User: The target is the Holliday junction ATP-dependent DNA helicase RuvB.

Target sequence: MEQIDALGLDELDRAFLRTLVNVYDGGPAGIEAIAATLGEERDTLEDVVEPYLLQIGFVRRTKRGREVTKQACEHLGLKYPKKMDPALREHKSDAEQPELFEQDNQ

Starting minibinder: SSAEIIREIEELIAEIERLAPENKEVQEILERIERFVNEAIRQGNEKMLERFRRRLERILNFLLQ

Folding the sequences together gives this model.
């Protein structure tokens, strides 16, 4: 099965992104952990795969490691993990409900 | 060899530019890829060159469908 991709992603690029989504729930994940999961050398991912994915906005670096972006999930047809989406994080700003933490420095 | 991979990359870029000269999104992607190719040449990084050659082939195949 030949995949056509307007961005030129190959199997290793896609495996990198799928690993972040499926194994690390979107990240953050360290480069050595991703490499071990993929069975690849760290240098290959860090020097060859990751730079392109960072530039096109499919991966983001944080001080805790690499995270997948919503753009990447949309491109690959994967579900963007709920923990990564601030709009889907548990929120407590229902105007009808008083906050139990009003006396905690609020 | 690196010289052969680089020649193939140049041919792929030329073909993509010929097929989609007014496609701004494709041209922007080519510019990004060219920067990485130039860096890979400076580093002598054949793995990076080969991967970008494959990426360019995938883009070309997309344009030819």
């Amino acid at each position: 099965m030949e995949q056509i991709d307007a961005l030129g992603l190959d199997e290793l690029d896609r495996a990198f992104l799928r690993t972040l989504v499926n194994v690390y729930d979107g990240g953050p994940a360290g480069i050595e952990a991703i490499a071990a999961t993929l069975g690849e050398e760290r240098d290959t991912l860090e020097d060859v795969v990751e730079p392109y994915l960072l530039q096109i906005g499919f991966v983001r670096r944080t001080k805790r490691g690499r995270e997948v972006t919503k753009q990447a999930c949309e491109h690959l047809g994967l579900k963007y993990p709920k923990k990564m989406d601030p709009a889907l994080r548990e929120h407590k700003s229902d105007a009808e409900q008083p906050e139990l933490f009003e006396q905690d420095n609020q | 060899s690196s010289a052969e991979i680089i020649r193939e990359i140049e041919e792929l870029i030329a073909e993509i530019e010929r097929l989609a000269p007014e496609n701004k999104e494709v041209q922007e992607i080519l510019e990004r890829i060219e920067r990485f190719v130039n860096e890979a040449i400076r580093q002598g990084n054949e793995k990076m060159l080969e991967r970008f050659r494959r990426r360019l082939e995938r883009i070309l195949n997309f344009l030819l469908q």

Expert: All structures and effects discussed here come from computational prediction, so real binding may differ.

User: What happens if the binder's Arg51 goes to Tyr and Arg55 to Gln?

Expert: The variant comes out behind the starting design in the prediction. Both mutations remove positive charge from helix 3, but neither design docks convincingly, so no contacts explain the drop.

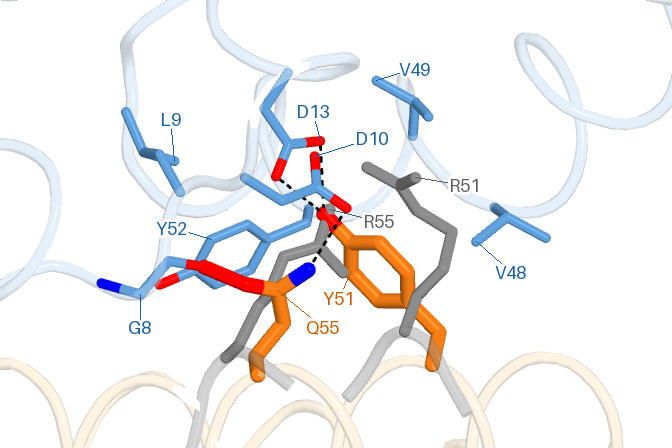
Arg51 to Tyr and Arg55 to Gln near target Asp13 and Tyr52, with old side chains gray, new ones orange and target residues blue. Dashes in these pictures mark polar contacts in a single prediction; some don't hold up in repeat predictions, and the text doesn't count them.

User: And Lys47 to Pro with Phe62 to Thr?

Expert: Predicted affinity is lower, again without a reliable pose. Proline may disturb helix 3, though the two effects cannot be separated. The starting design remains the reference.

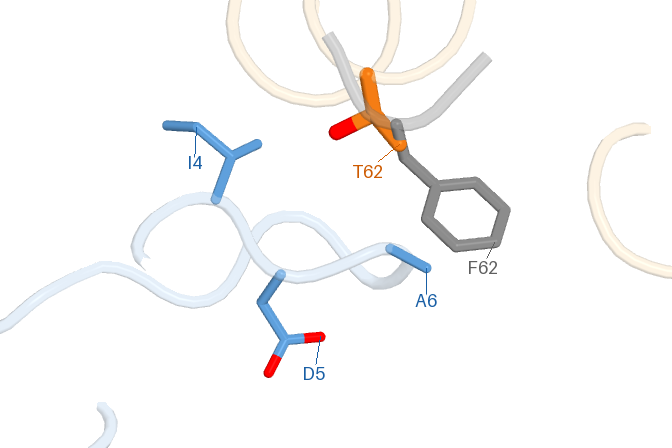
Phe62 to Thr beside target Ile4, Asp5 and Ala6.

User: What about Ile29 to Asn, in helix 2?

Expert: This is predicted to improve binding greatly. The binder now has a well-defined pose, with Asn29 hydrogen bonding to target Tyr52. Isoleucine's side chain cannot form that bond, so the amide may help fix the orientation. This variant becomes the reference.

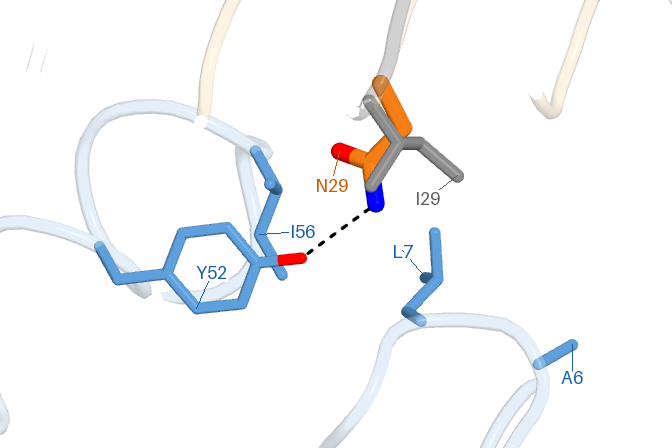
Ile29 to Asn near target Leu7 and Tyr52.

User: How does Arg32 to Phe fare?

Expert: It falls far behind in the prediction. Arg32, in helix 2, rests against target Gln55. The new ring keeps that contact and reaches target Tyr52, but binder Phe36 loses its hold on that tyrosine, suggesting the two rings compete.

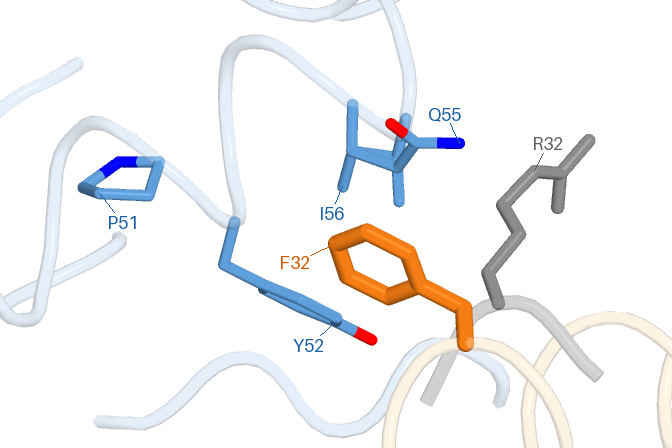
Arg32 to Phe by target Tyr52 and Gln55.

User: Suppose Phe36 goes to Gln.

Expert: The variant is predicted to bind much more weakly. Phe36 extends from helix 2 to cover target Pro51, Tyr52 and Gln55, and with glutamine the pose becomes uncertain. A flexible amide probably cannot replace a broad ring against proline and tyrosine.

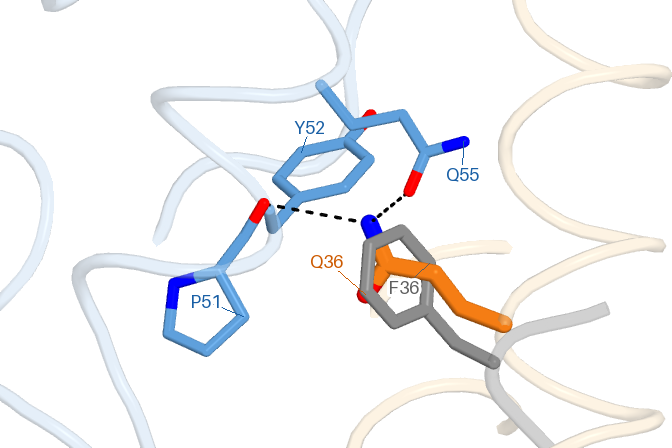
Phe36 to Gln facing target Pro51, Tyr52 and Gln55.

User: What does Arg58 to Ile do, in helix 3?

Expert: It is computed to be favorable. Arginine lies against Gln3, Gly8 and Asp10 in the target's N-terminal loop, and isoleucine keeps these while adding Ile4 and Asp5. Despite the acidic neighbors, this spot seems to suit a compact hydrophobic group. The new reference carries Asn29 and Ile58.

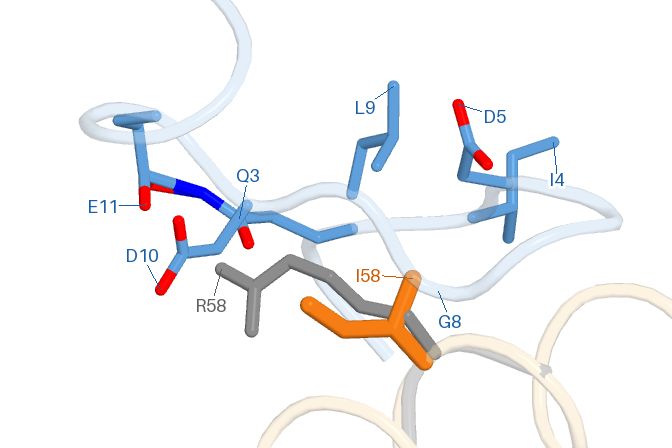
Arg58 to Ile against target Gln3, Ile4, Asp5, Gly8 and Asp10.

User: And Lys47 to Gln?

Expert: Predicted affinity is about the same. Glutamine gives up lysine's contact and hydrogen bond with target Thr44 but still touches target Val48, so that bond appears dispensable. The reference keeps Lys47.

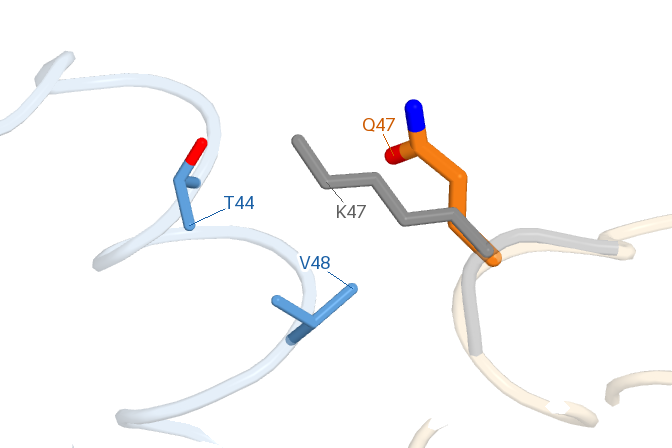
Lys47 to Gln near target Thr44 and Val48.

User: What about Phe36 to Asp together with Arg54 to Met?

Expert: The pair is computed to be highly unfavorable, leaving no dependable pose. Arg54, in helix 3, only grazes target Asp10, whereas Phe36 covers target Pro51 and Tyr52. Putting a charge on that patch is the likelier cause, though this variant cannot isolate it.

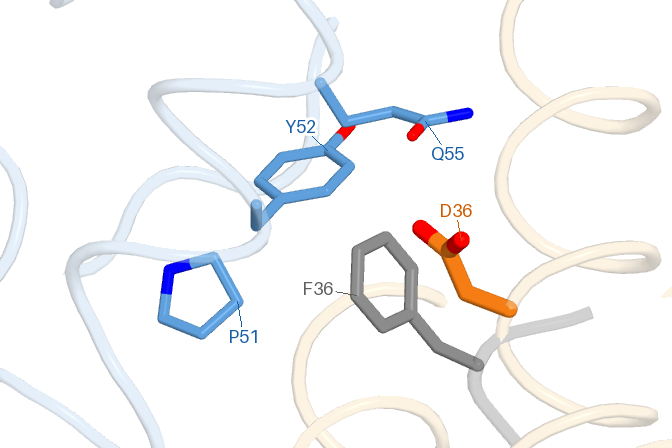
Phe36 to Asp facing target Pro51, Tyr52 and Gln55.

User: And Phe36 to Leu with Arg55 to Met?

Expert: Predicted affinity is much lower. Leucine still meets target Tyr52 and Gln55 but misses Pro51. Methionine keeps arginine's packing against target Gly8 and Tyr52, yet loses its salt bridge to Asp13 and hydrogen bond to the Val48 backbone. Nearby contacts also shift, and either mutation could be responsible.

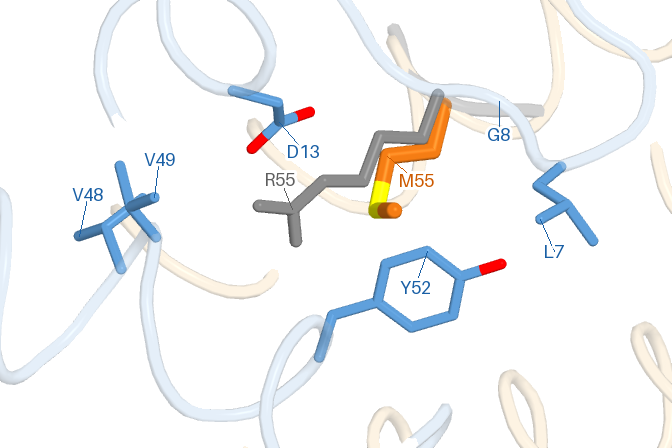
Arg55 to Met among target Gly8, Asp13, Val48 and Tyr52.

User: How about Arg35 to Tyr, in helix 2?

Expert: This is predicted to impair binding. Neither side chain touches the target consistently, and the binder even gains contacts elsewhere, including Ile33 against target Tyr52. The contacts do not account for the decline.

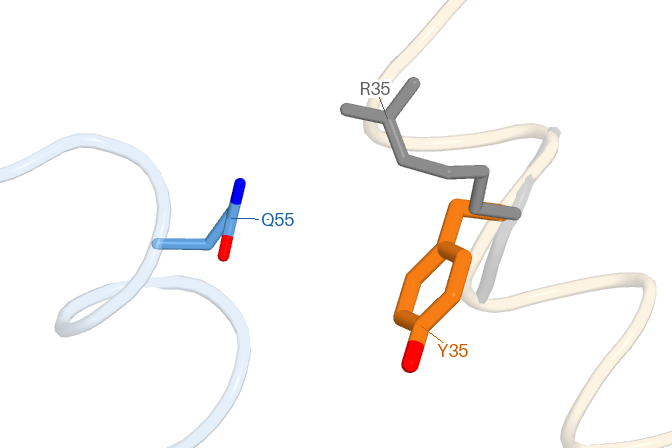
Arg35 to Tyr, with target Gln55.

User: What if Phe52 goes to Leu and Phe62 to Trp?

Expert: The variant comes out well behind in the prediction. In helix 3, Phe52 touches target Tyr52, which leucine no longer steadily reaches. Tryptophan keeps Phe62's contacts with target Asp5 and Ala6 and adds Ile4. Lost aromatic packing or excess bulk could each contribute.

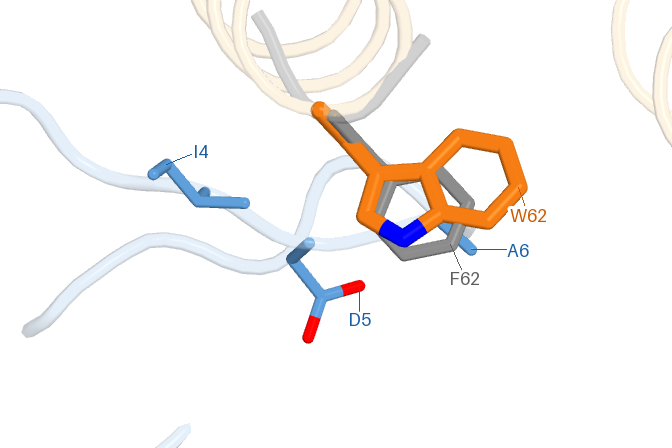
Phe62 to Trp beside target Ile4, Asp5 and Ala6.

User: And Ile58 to Ser?

Expert: It is predicted to weaken binding sharply. Ser58 hydrogen bonds to the backbone of target Asp5 and Leu9, but isoleucine's packing against Gln3, Ile4, Asp5 and Asp10 is gone. Binder Arg51 also loses its salt bridge to target Asp13. The new bonds apparently cannot make up for these losses.

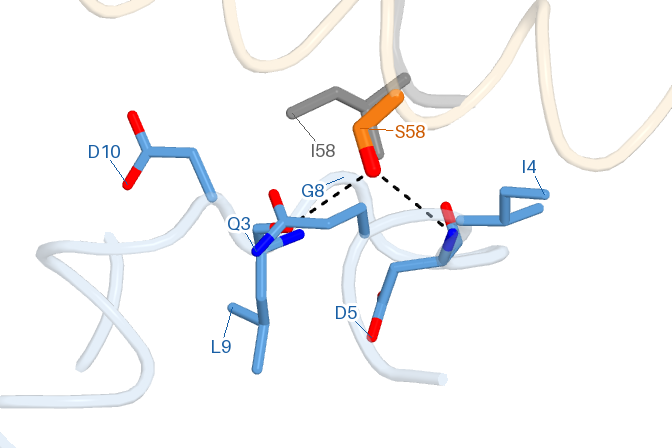
Ile58 to Ser near target Asp5, Gly8 and Leu9.

User: What does Phe36 to Thr do?

Expert: The computed effect is strongly unfavorable. Threonine hydrogen bonds to target Gln55 but leaves the ring's contacts with Pro51 and Tyr52 unfilled. As with glutamine, a polar group seems a poor substitute for aromatic surface.

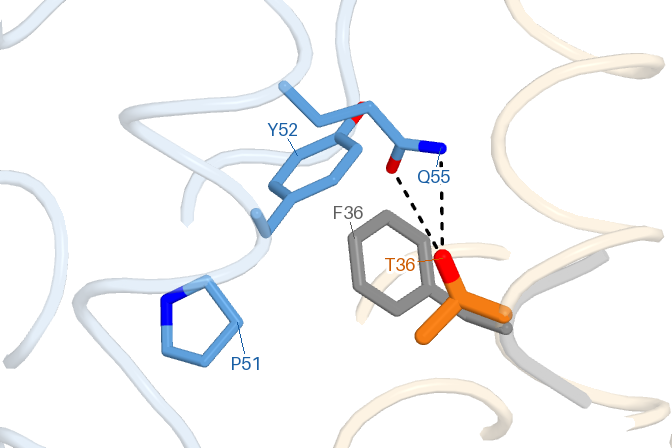
Phe36 to Thr facing target Pro51, Tyr52 and Gln55.

User: How does Arg55 to Ile fare?

Expert: Much weaker binding is predicted, and the pose is no longer trustworthy. Arginine makes polar links to target Asp13 and the Val48 backbone. Isoleucine can make neither, and its branched shape may fit badly by target Gly8 and Tyr52.

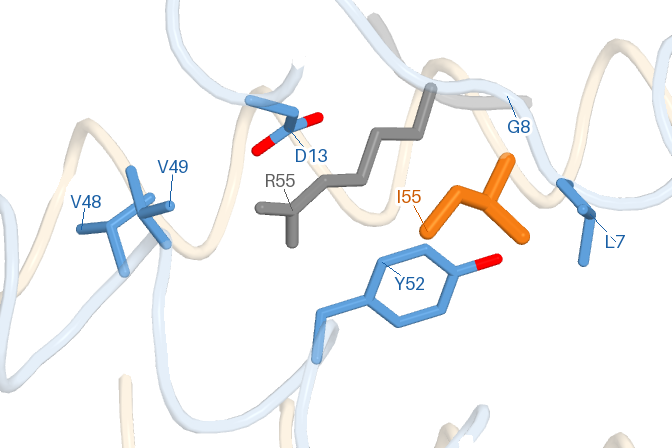
Arg55 to Ile among target Gly8, Asp13, Val48 and Tyr52.

User: What about Met48 to Lys with Arg55 to Gln?

Expert: This variant is predicted to bind more tightly. In helix 3, Lys48 trades methionine's contact with target Val48 for one with Asp47, whose charge it complements. Binder Gln55 loses the salt bridge but stays against target Gly8 and Tyr52, hydrogen bonding to Tyr52 and the Leu7 backbone. Binder Arg51 takes over the bond to the target's Val48 backbone, while losing its salt bridge to Asp10.

Neither mutation can be credited alone, and Gln55 also appears in the weaker variant with Tyr51, so context probably matters. Both mutations join the reference.

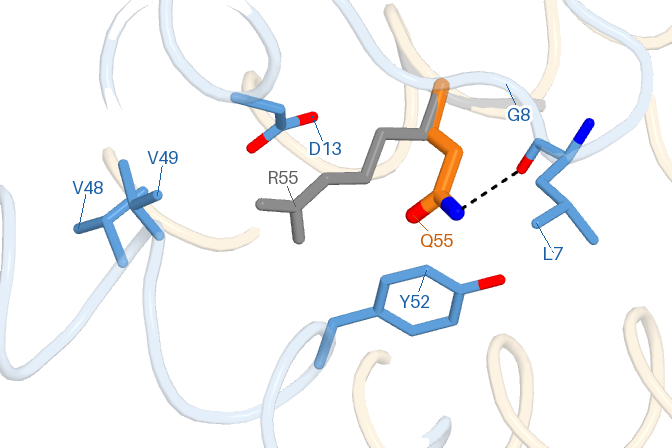
Arg55 to Gln near target Leu7, Gly8 and Tyr52.

User: And Arg54 to Tyr with Phe62 to Arg?

Expert: Predicted affinity is far lower, with no settled pose. Arg54's salt bridge to target Asp10 disappears, as does Phe62's packing against target Ile4, Asp5 and Ala6. Either loss might explain it.

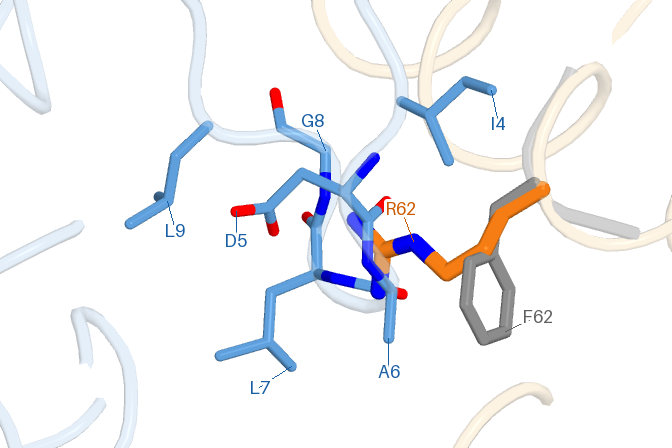
Phe62 to Arg, with the variant overlaid on the reference's pose, near target Ile4, Asp5 and Ala6.

User: What happens with Phe62 to Val?

Expert: Predicted binding is essentially unchanged. Valine still touches target Ile4 and Asp5, though it misses Ala6, and binder Ile58 slips off target Ile4. A smaller hydrophobic group seems sufficient here. The reference keeps Phe62.

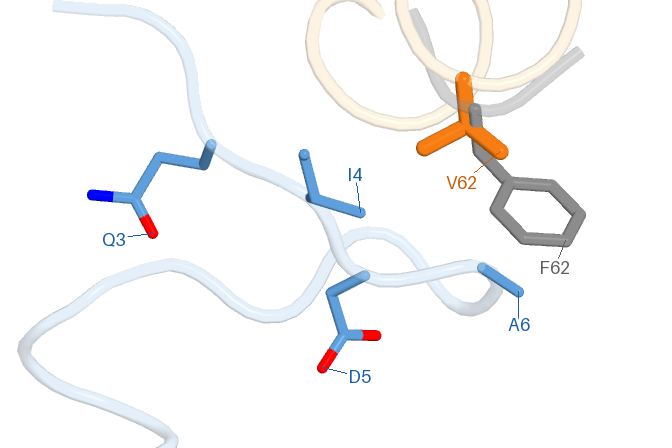
Phe62 to Val beside target Ile4, Asp5 and Ala6.

User: Which design is best overall, and what does this target want?

Expert: The best carries Ile29 to Asn, Met48 to Lys, Arg55 to Gln and Arg58 to Ile, and comes out far ahead of the start in the prediction.

Final sequence: SSAEIIREIEELIAEIERLAPENKEVQENLERIERFVNEAIRQGNEKKLERFRRQLEIILNFLLQ

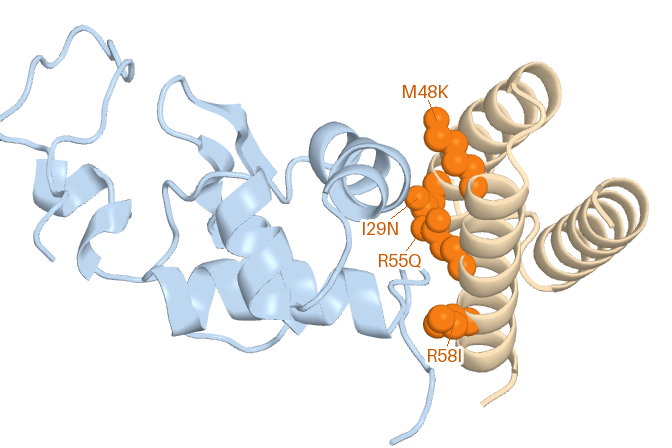
The final complex, with the target pale blue, the binder pale orange and mutated side chains as orange spheres.

On helix 2, the predictions favor an aromatic ring at 36 over target Pro51 and Tyr52, and an amide at 29 that bonds to Tyr52 and the Leu7 backbone. On helix 3, they favor hydrophobic side chains at 58, 59 and 62 along the target's N-terminal loop, with valine tolerated at 62. Position 55 appears to need a hydrogen-bonding side chain, glutamine or arginine. Arg51 and Arg54 pair with target Asp13 and Asp10, and Lys48 meets Asp47, although none of these is tested alone.

The predictions argue against polar residues at 36, serine at 58, hydrophobic residues at 55, and aromatic rings at 32 or 35. Added hydrogen bonds at 36 and 58 do not appear to repay the packing they replace.